# Side-chain swaps in a minibinder against a CBS domain protein

The binder covered a mixed surface of loops, strands and helix edges on a CBS domain containing protein from Pseudomonadota. Charged side chains, small hydrophobic patches and exposed backbone lay close together there. The binder was a helical miniprotein of 66 residues.

Target sequence: MLASLKVKDYMNGTKLTFTPEMEIRRAIHQLIEFKISGAPVIDQRGNMIGFLSEKDCMQVALNAAYQGEAAGRVEEFMHHGVETIDYEASIIDVADIFLRKAYKCMPVIKENRLVGSITRQGILKALEKTANPDSRKPISSQSTKQTIHVSSPN

Starting binder: MREEFFEELYERAKAIVEENEDDEDEIYREFFGLFRELYDEYFPNDPEFFAELLQVAQEILYELLQ

Structure prediction before any mutation:
């Protein structure tokens, strides 16, 4: 039954993470090497504090073009306010979010710690396993989603 | 302790890759769970090394998948 499927069973493992102190050019290299469009930024203890995307890295490219060689740390370019989903959330709850928002993926957390990511493809795999895309559960929504904002330590 | 941690991580990661050779998403999921479990075992009093060691671990798994 689709309503019993949990994010933790269909989420992807995190392929790559950054730290805020990482040099930005190393982070860009890893995005290229791993062939992904962005990755979570975690603090030393594994709490999610931001996200660095290819789009965020375009500012680095512009800085290099205007100022010569760009330098800086991931935290200077990452964005905040990343909407997340709870580890125990139902697939239906996440599917509803993806229908209402333009997200392509969402970080998955357990008690503020990053534990994975869920994509539209992950949801489609769950739906394909049930072979019933018409199943839906009325949303009485205890959504377990969480937005993580990093307070700048400045 | 770090060398012993990464030696065990590497050997168990190889097993994960071999057991799931057609499912990269499952490999990454099991690997991340393994990393967290071993981290808590080897470094129960040192929560501040998590991100650093995870970075190294992710490179190890990437190389195993090549």
């Amino acid at each position: 039954m689709l309503a019993s499927l949990k994010v933790k069973d269909y989420m992807n493992g995190t392929k790559l993470t950054f730290t805020p102190e990482m040099e930005i050019r190393r982070a860009i290299h890893q995005l290229i090497e791993f062939k992904i469009s962005g990755a979570p930024v975690i603090d030393q203890r594994g709490n999610m504090i931001g996200f660095l995307s290819e789009k965020d890295c375009m500012q680095v490219a512009l800085n290099a073009a205007y100022q010569g060689e760009a330098a800086g740390r991931v935290e200077e370019f990452m964005h905040h306010g990343v909407e997340t989903i709870d580890y125990e959330a139902s697939i239906i709850d996440v599917a509803d979010i993806f229908l209402r928002k333009a997200y392509k993926c969402m970080p998955v957390i357990k008690e503020n710690r990053l534990v994975g990511s869920i994509t539209r493809q992950g949801i489609l795999k769950a739906l394909e396993k049930t072979a019933n895309p018409d199943s839906r559960k009325p949303i009485s929504s205890q959504s377990t989603k969480q937005t993580i904002h990093v307070s700048s330590p400045n | 302790m770090r060398e012993e941690f990464f030696e065990e991580l590497y050997e168990r990661a190889k097993a994960i890759v071999e057991e799931n050779e057609d499912d990269e998403d499952e490999i990454y999921r099991e690997f991340f769970g393994l990393f967290r479990e071993l981290y808590d075992e080897y470094f129960p009093n040192d929560p501040e090394f998590f991100a650093e060691l995870l970075q190294v671990a992710q490179e190890i798994l990437y190389e195993l998948l090549q």

At the start, binder helix 2 lay along the target's G13–K15 loop and the strand carrying L114 and V115. Helix 3 ran from target I42–G46 past T17 to F34. All structures and binding outcomes here are predictions, with no experimental measurements behind them.

Each variant was built on the working design, meaning the best so far, and compared with it. Swaps always refer to binder residues.

## E48N/F50Y

Incorporating E48N/F50Y was predicted to boost affinity. In the loop before helix 3, E48 had only grazed target Q44 and R45, whereas N48 lay against R45 and hydrogen-bonded to it. On helix 3, Y50 kept the phenylalanine's contacts and also reached target R113. Binder D40 and D46 gained salt bridges to R113 and R45, respectively. Closer engagement of these arginines may explain the gain, and this variant became the working design.

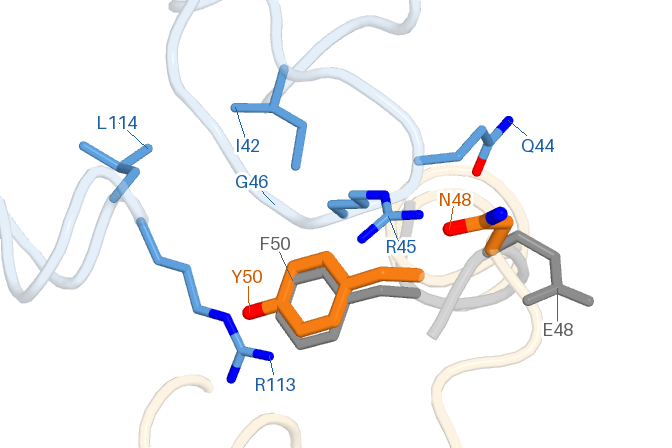
F50Y and E48N near target Q44, R45 and R113, with old side chains in gray, new ones in orange and target residues in blue. Dashes in these pictures mark polar contacts in a single prediction; only those that persist from model to model count as bonds in the text.

## F32Y/E52H

If F32Y/E52H were made, binding would probably be severely compromised. On helix 2, F32 had touched target G13, T14, L114 and V115. Tyrosine hydrogen-bonded to the L114 backbone but let go of G13 and T14, perhaps because its hydroxyl needed extra room. On helix 3, H52 lost the glutamate's backbone hydrogen bond to target Q44. Neither swap was kept.

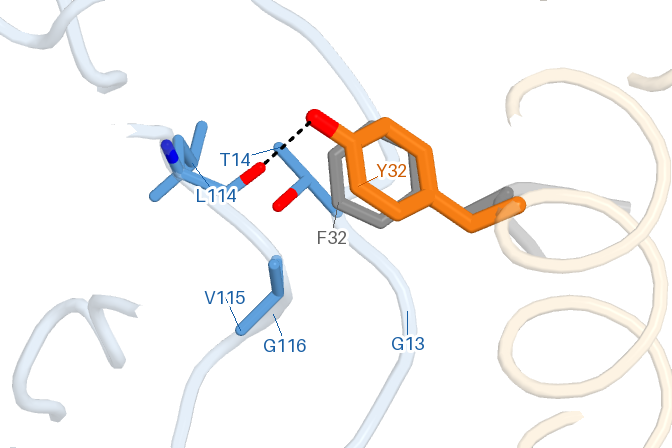
F32Y beside target G13, T14, L114 and V115.

## E59K/Y62N

According to the prediction, the E59K/Y62N variant bound worse than the working design. Late in helix 3, K59 gave up the glutamate's hydrogen bond to target Q30, though it also removed a negative charge near target E33. N62 still touched target F34 but, being shorter than tyrosine, no longer covered E33. These losses plausibly outweighed any electrostatic relief, and the pair was dropped.

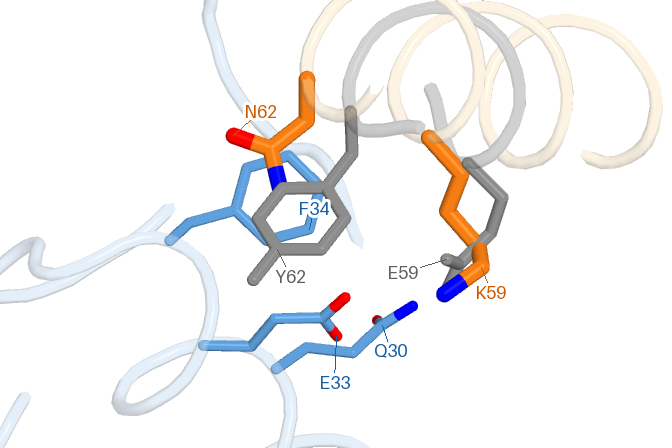
E59K and Y62N facing target Q30, E33 and F34.

## N48H/Q55Y

Incorporating N48H/Q55Y was expected to reduce affinity. H48 lost the asparagine's hold on target R45. In mid-helix 3, Q55 had hydrogen-bonded to target R26, Q30 and the T17 backbone. Tyrosine rested against M22 and R26 but kept only the bond to R26. An amide can donate and accept hydrogen bonds, which may have suited both sites better than a ring. The working design stood.

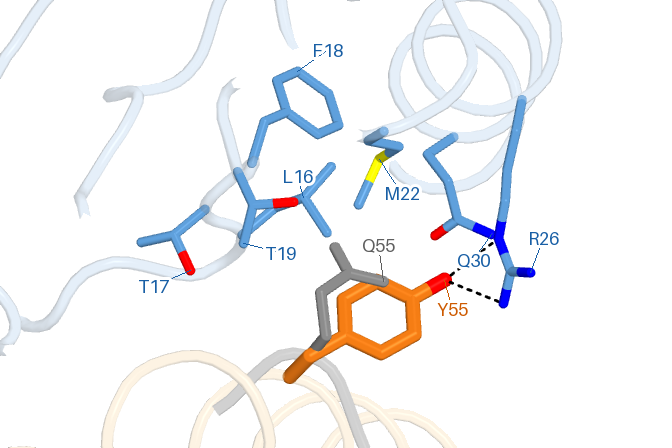
Q55Y among target T17, M22, R26 and Q30.

## A51G/L54Q

With A51G/L54Q, modelled binding was essentially untouched. On helix 3, glycine lost the alanine's packing against target T19, I42 and Q44, but still bonded to Q44 and added a backbone hydrogen bond with D43. Position 54 traded contact with target T17 for I42. The gains and losses may have cancelled, and the swaps were not adopted.

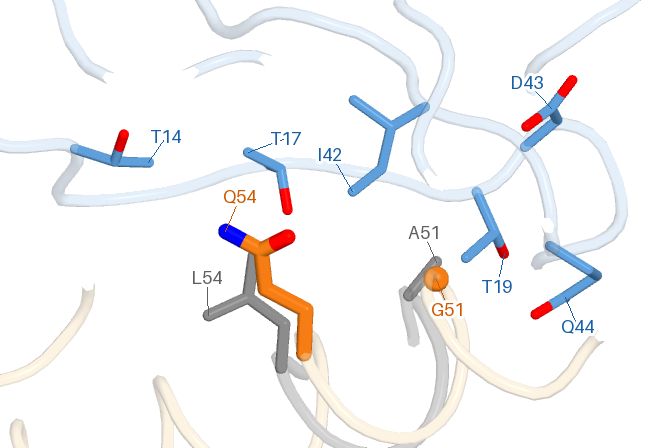
A51G and L54Q near target T17, I42, D43 and Q44.

## R29I/F32L/Q55L/Q58R

The R29I/F32L/Q55L/Q58R variant was predicted to bind less well than the working design. On helix 2, I29 replaced a hydrogen bond to the target's M11 backbone with nonpolar contact, and L32 lost G13 and T14. On helix 3, both glutamines had bonded to the target's T17 backbone. Leucine cannot do that with its side chain, and R58 bonded to the T14 backbone instead. Leaving T17 unpaired was a likely cost, and the variant was discarded.

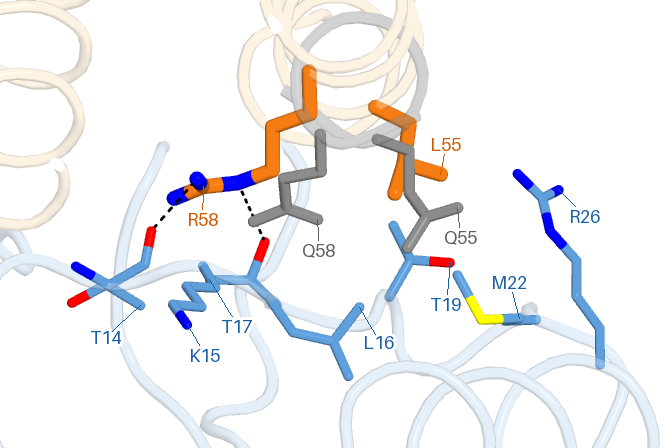
Q55L and Q58R along target T14–T17, T19 and M22.

## F32L/F49L/Y50Q/Q58H

Incorporating F32L/F49L/Y50Q/Q58H was predicted to reduce affinity sharply. The binder could not be placed reliably, so the new contacts were unknown. F49 had been marginal, but F32 had covered target V115, Y50 had lain against R45, and Q58 had bonded to T17. Disturbing these separate anchors together may have been too much. None of the swaps went forward.

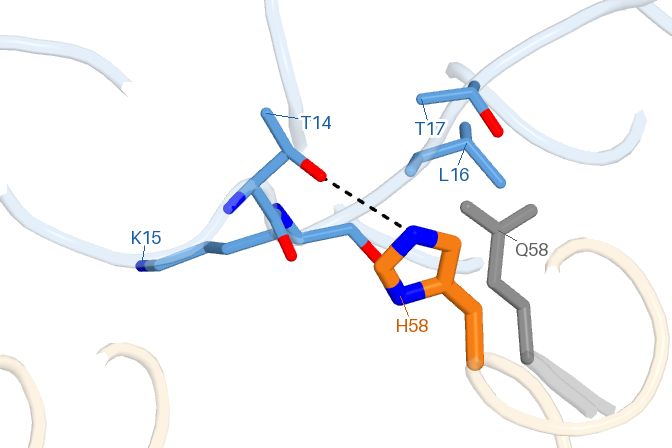
Q58H with target T14, K15, L16 and T17.

## Y28F/F32N

If Y28F/F32N were made, binding would probably improve. On helix 2, F28 kept the tyrosine's contact with target K15 and added G13. N32 gave up the hydrophobic contacts with target L114 and V115 but hydrogen-bonded to the T14 backbone, and binder Y62 gained a bond to the K15 backbone. A small amide may suit this exposed loop, although the swaps were not tested separately. This became the working design.

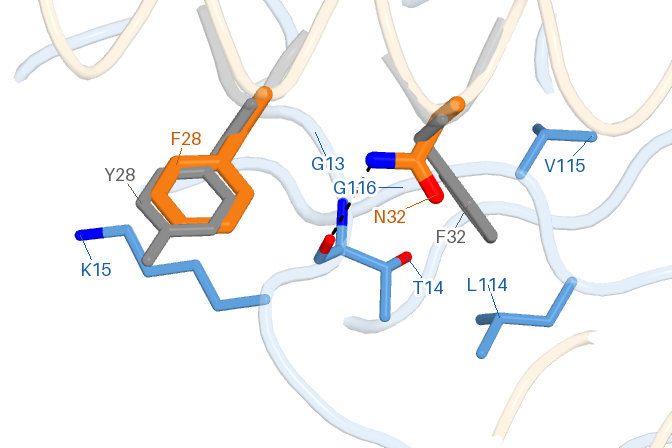
F32N and Y28F beside target G13, T14 and K15.

## R29E/Y62R

According to the prediction, R29E/Y62R bound far worse than the working design. R29 had rested against target N12, whereas glutamate only brushed that loop. R62 still touched target F34, but its hydrogen bond went to the E33 backbone in place of K15. Binder E24 also lost its salt bridge to K15, suggesting a looser grip on that stretch. The pair was rejected.

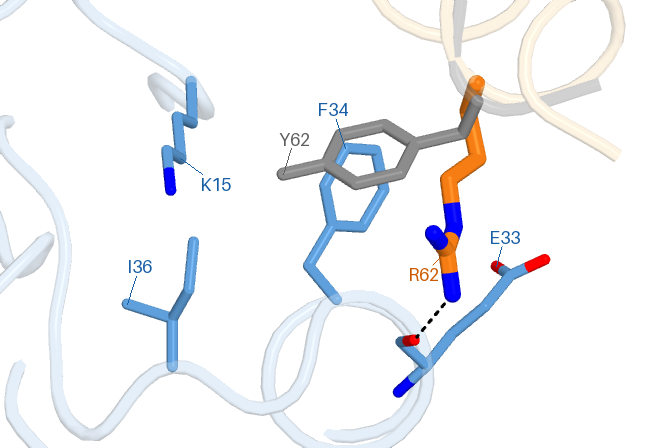
Y62R near target K15, E33 and F34.

## D25E/G33F/R36F/F49R

Incorporating D25E/G33F/R36F/F49R was computed to raise affinity. On helix 2, G33 had made no lasting contact, but phenylalanine reached target M11, Y87 and K110. F36 left the arginine's contact with target V115 to lie against K110, E111 and R113. Rings can rest on the hydrocarbon stems of such charged residues, and this swap also removed a positive charge from a basic neighborhood. Positions 25 and 49 remained peripheral, so the phenylalanines were the likelier contributors. All four swaps were carried forward.

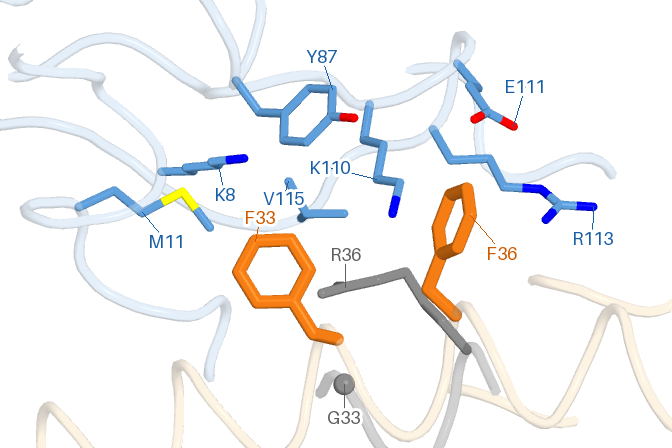
R36F and G33F against target M11, Y87, K110, E111 and R113.

## E25P/F28N/D40E/A51G

With E25P/F28N/D40E/A51G, predicted binding was badly compromised. N28 lost the ring's contact with target K15, and G51 lost packing against I42 and Q44, while E40 preserved the salt bridge to R113. P25 hardly met the target, but proline and glycine can both destabilize helices. Since A51G had been tolerated in an earlier pairing, it could not simply take the blame. The working design was retained.

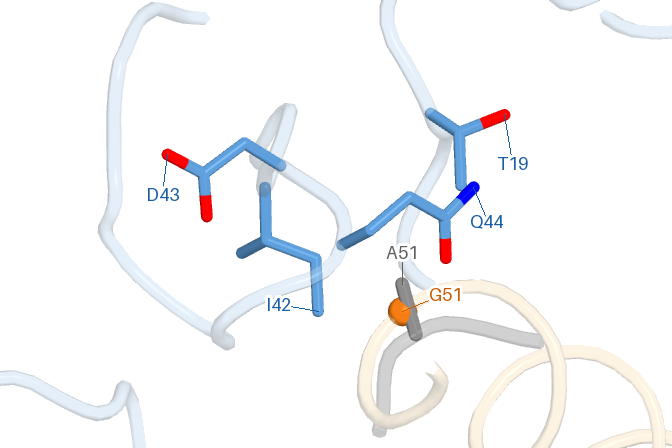
A51G beside target I42, D43 and Q44.

## E59K/Y62W

The E59K/Y62W variant was predicted to bind about as well as the working design. By now E59 only skimmed target R26 and Q30, so lysine's lack of contact probably cost little. W62 preserved both the hydrogen bond to the target's K15 backbone and the contact with F34, and also leaned on K15. Tryptophan seemed an adequate substitute for tyrosine, but the pair was not adopted.

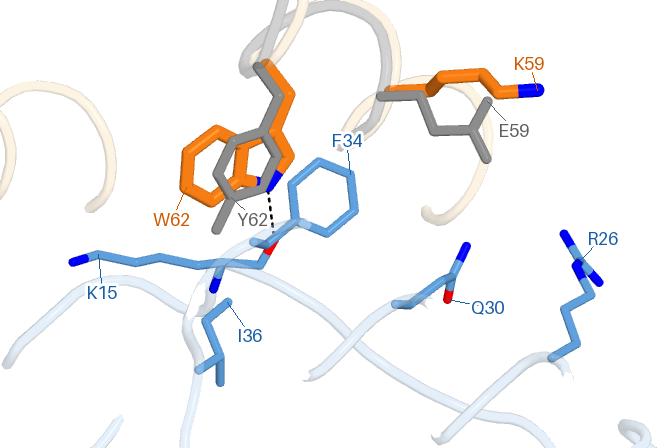
Y62W and E59K near target K15, Q30 and F34.

## Y39K/A51G/L54F/Q55Y

Incorporating Y39K/A51G/L54F/Q55Y was expected to weaken binding greatly. On helix 2, lysine replaced a marginal tyrosine and put a positive charge near target R113. G51 again shed its packing. F54 reached target T14 and T17, and Y55 engaged M22, R26 and Q30 but lost the T17 backbone bond. Binder F33 also lost target Y87 and K110, so the added bulk may have shifted the whole binder. The variant was set aside.

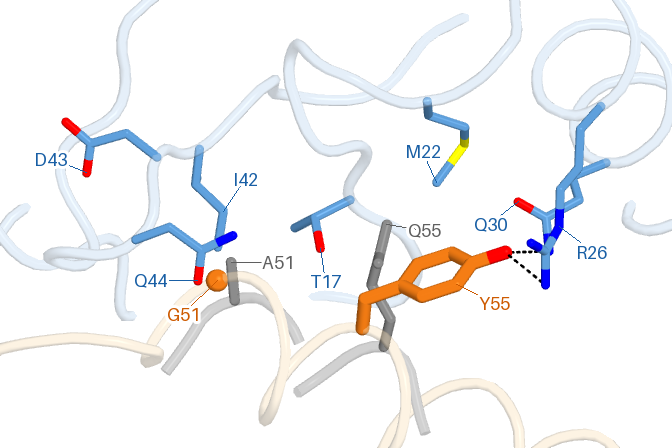
Q55Y and A51G with target T17, M22, R26, Q30 and I42–Q44.

## P47Y/A51L

If P47Y/A51L were made, binding would probably be much poorer. Both larger residues touched more of the target: Y47 added R113, and L51 added T19 and D43. However, binder Y50 lost its backbone hydrogen bond with target Q44, and N32 and F33 lost V115 and K110, respectively. Crowding, or losing the proline's restraint on the binder loop, may have displaced these anchors. Neither swap was kept.

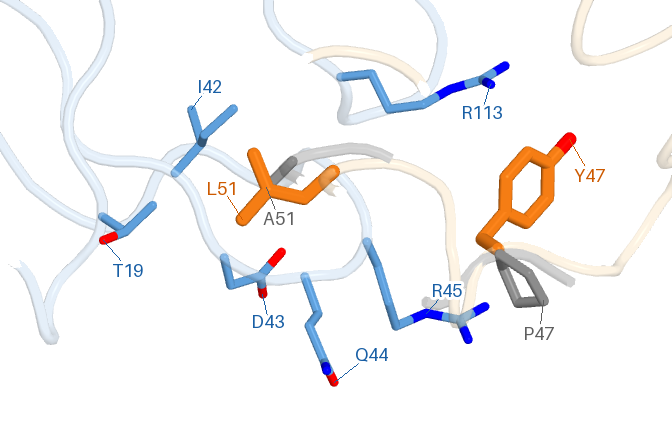
A51L and P47Y around target T19, I42–R45 and R113.

## F33M/F36I

According to the prediction, F33M/F36I bound worse than the working design. M33 touched target V115 in place of M11, Y87 and K110, while I36 only grazed R113 and V115. Both replacements were hydrophobic, which suggested that the breadth of the rings mattered at one or both positions. The phenylalanines stayed.

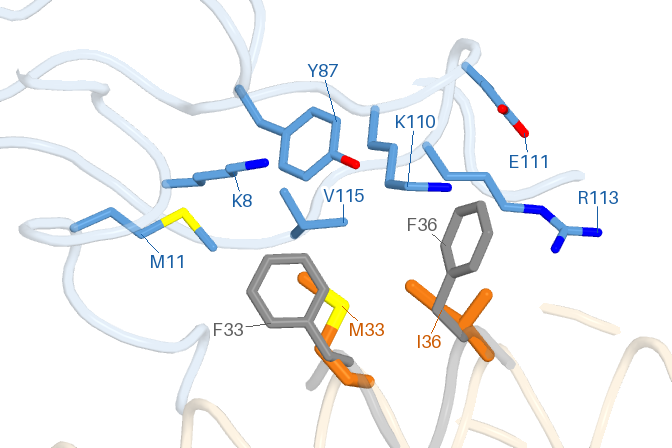
F33M and F36I facing target M11, Y87, K110, R113 and V115.

## R29K/N32M/F36N/N48D

Incorporating R29K/N32M/F36N/N48D was predicted to lower affinity. K29 and M32 remained in contact but lost hydrogen bonds to the target backbone at M11 and T14, respectively. N36 made only glancing contacts where the ring had lain against target K110, E111 and R113. D48 formed a salt bridge with target R45, apparently too little to compensate. The working design was unchanged.

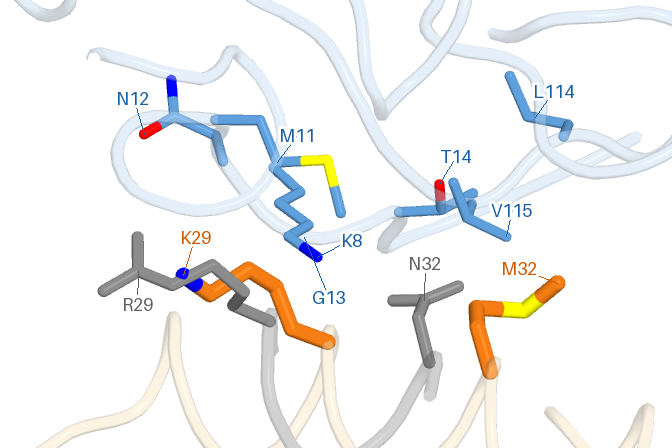
R29K and N32M along target M11–T14 and V115.

## The resulting design

The best design overall combined E48N/F50Y, Y28F/F32N and D25E/G33F/R36F/F49R. It was predicted to bind far better than the starting binder, with a confidently modelled interface.

Final binder: MREEFFEELYERAKAIVEENEDDEEEIFREFNFLFFELYDEYFPNDPNRYAELLQVAQEILYELLQ

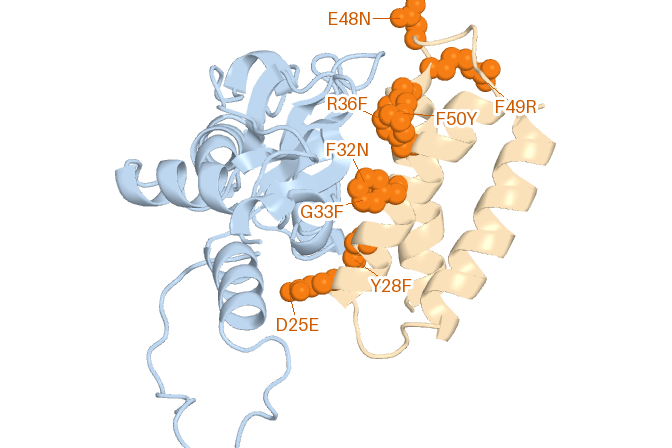
The whole final complex, with the target in pale blue, the binder in pale orange and side chains that differ from the start as orange spheres.

## What this target wants

Because swaps came in groups, preferences at individual positions are inferences. On binder helix 2, the predictions favored aromatic rings at 33 and 36 over the target's M11, Y87 and K110–R113 patch, and phenylalanine at 28 against G13 and K15. They also favored side chains that bond to the target's exposed backbone, with R29 reaching M11 and N32 reaching T14. Acidic residues at binder 37 and 40 paired with target K110 and R113.

Around target I42–G46, the favored binder residues were P47, N48, Y50 and a small alanine at 51, with backbone hydrogen bonds to Q44. Further along helix 3, the predictions favored glutamines at 55 and 58 for target T17, and a hydrogen-bonding aromatic at 62, tyrosine or tryptophan, between target K15 and F34.

The predictions argued against extra bulk at binder 47, 51 and 55, added positive charge near target R113, and proline in helix 2. Above all, they disfavored buying new local contacts at the expense of backbone hydrogen bonds or anchors elsewhere in the interface.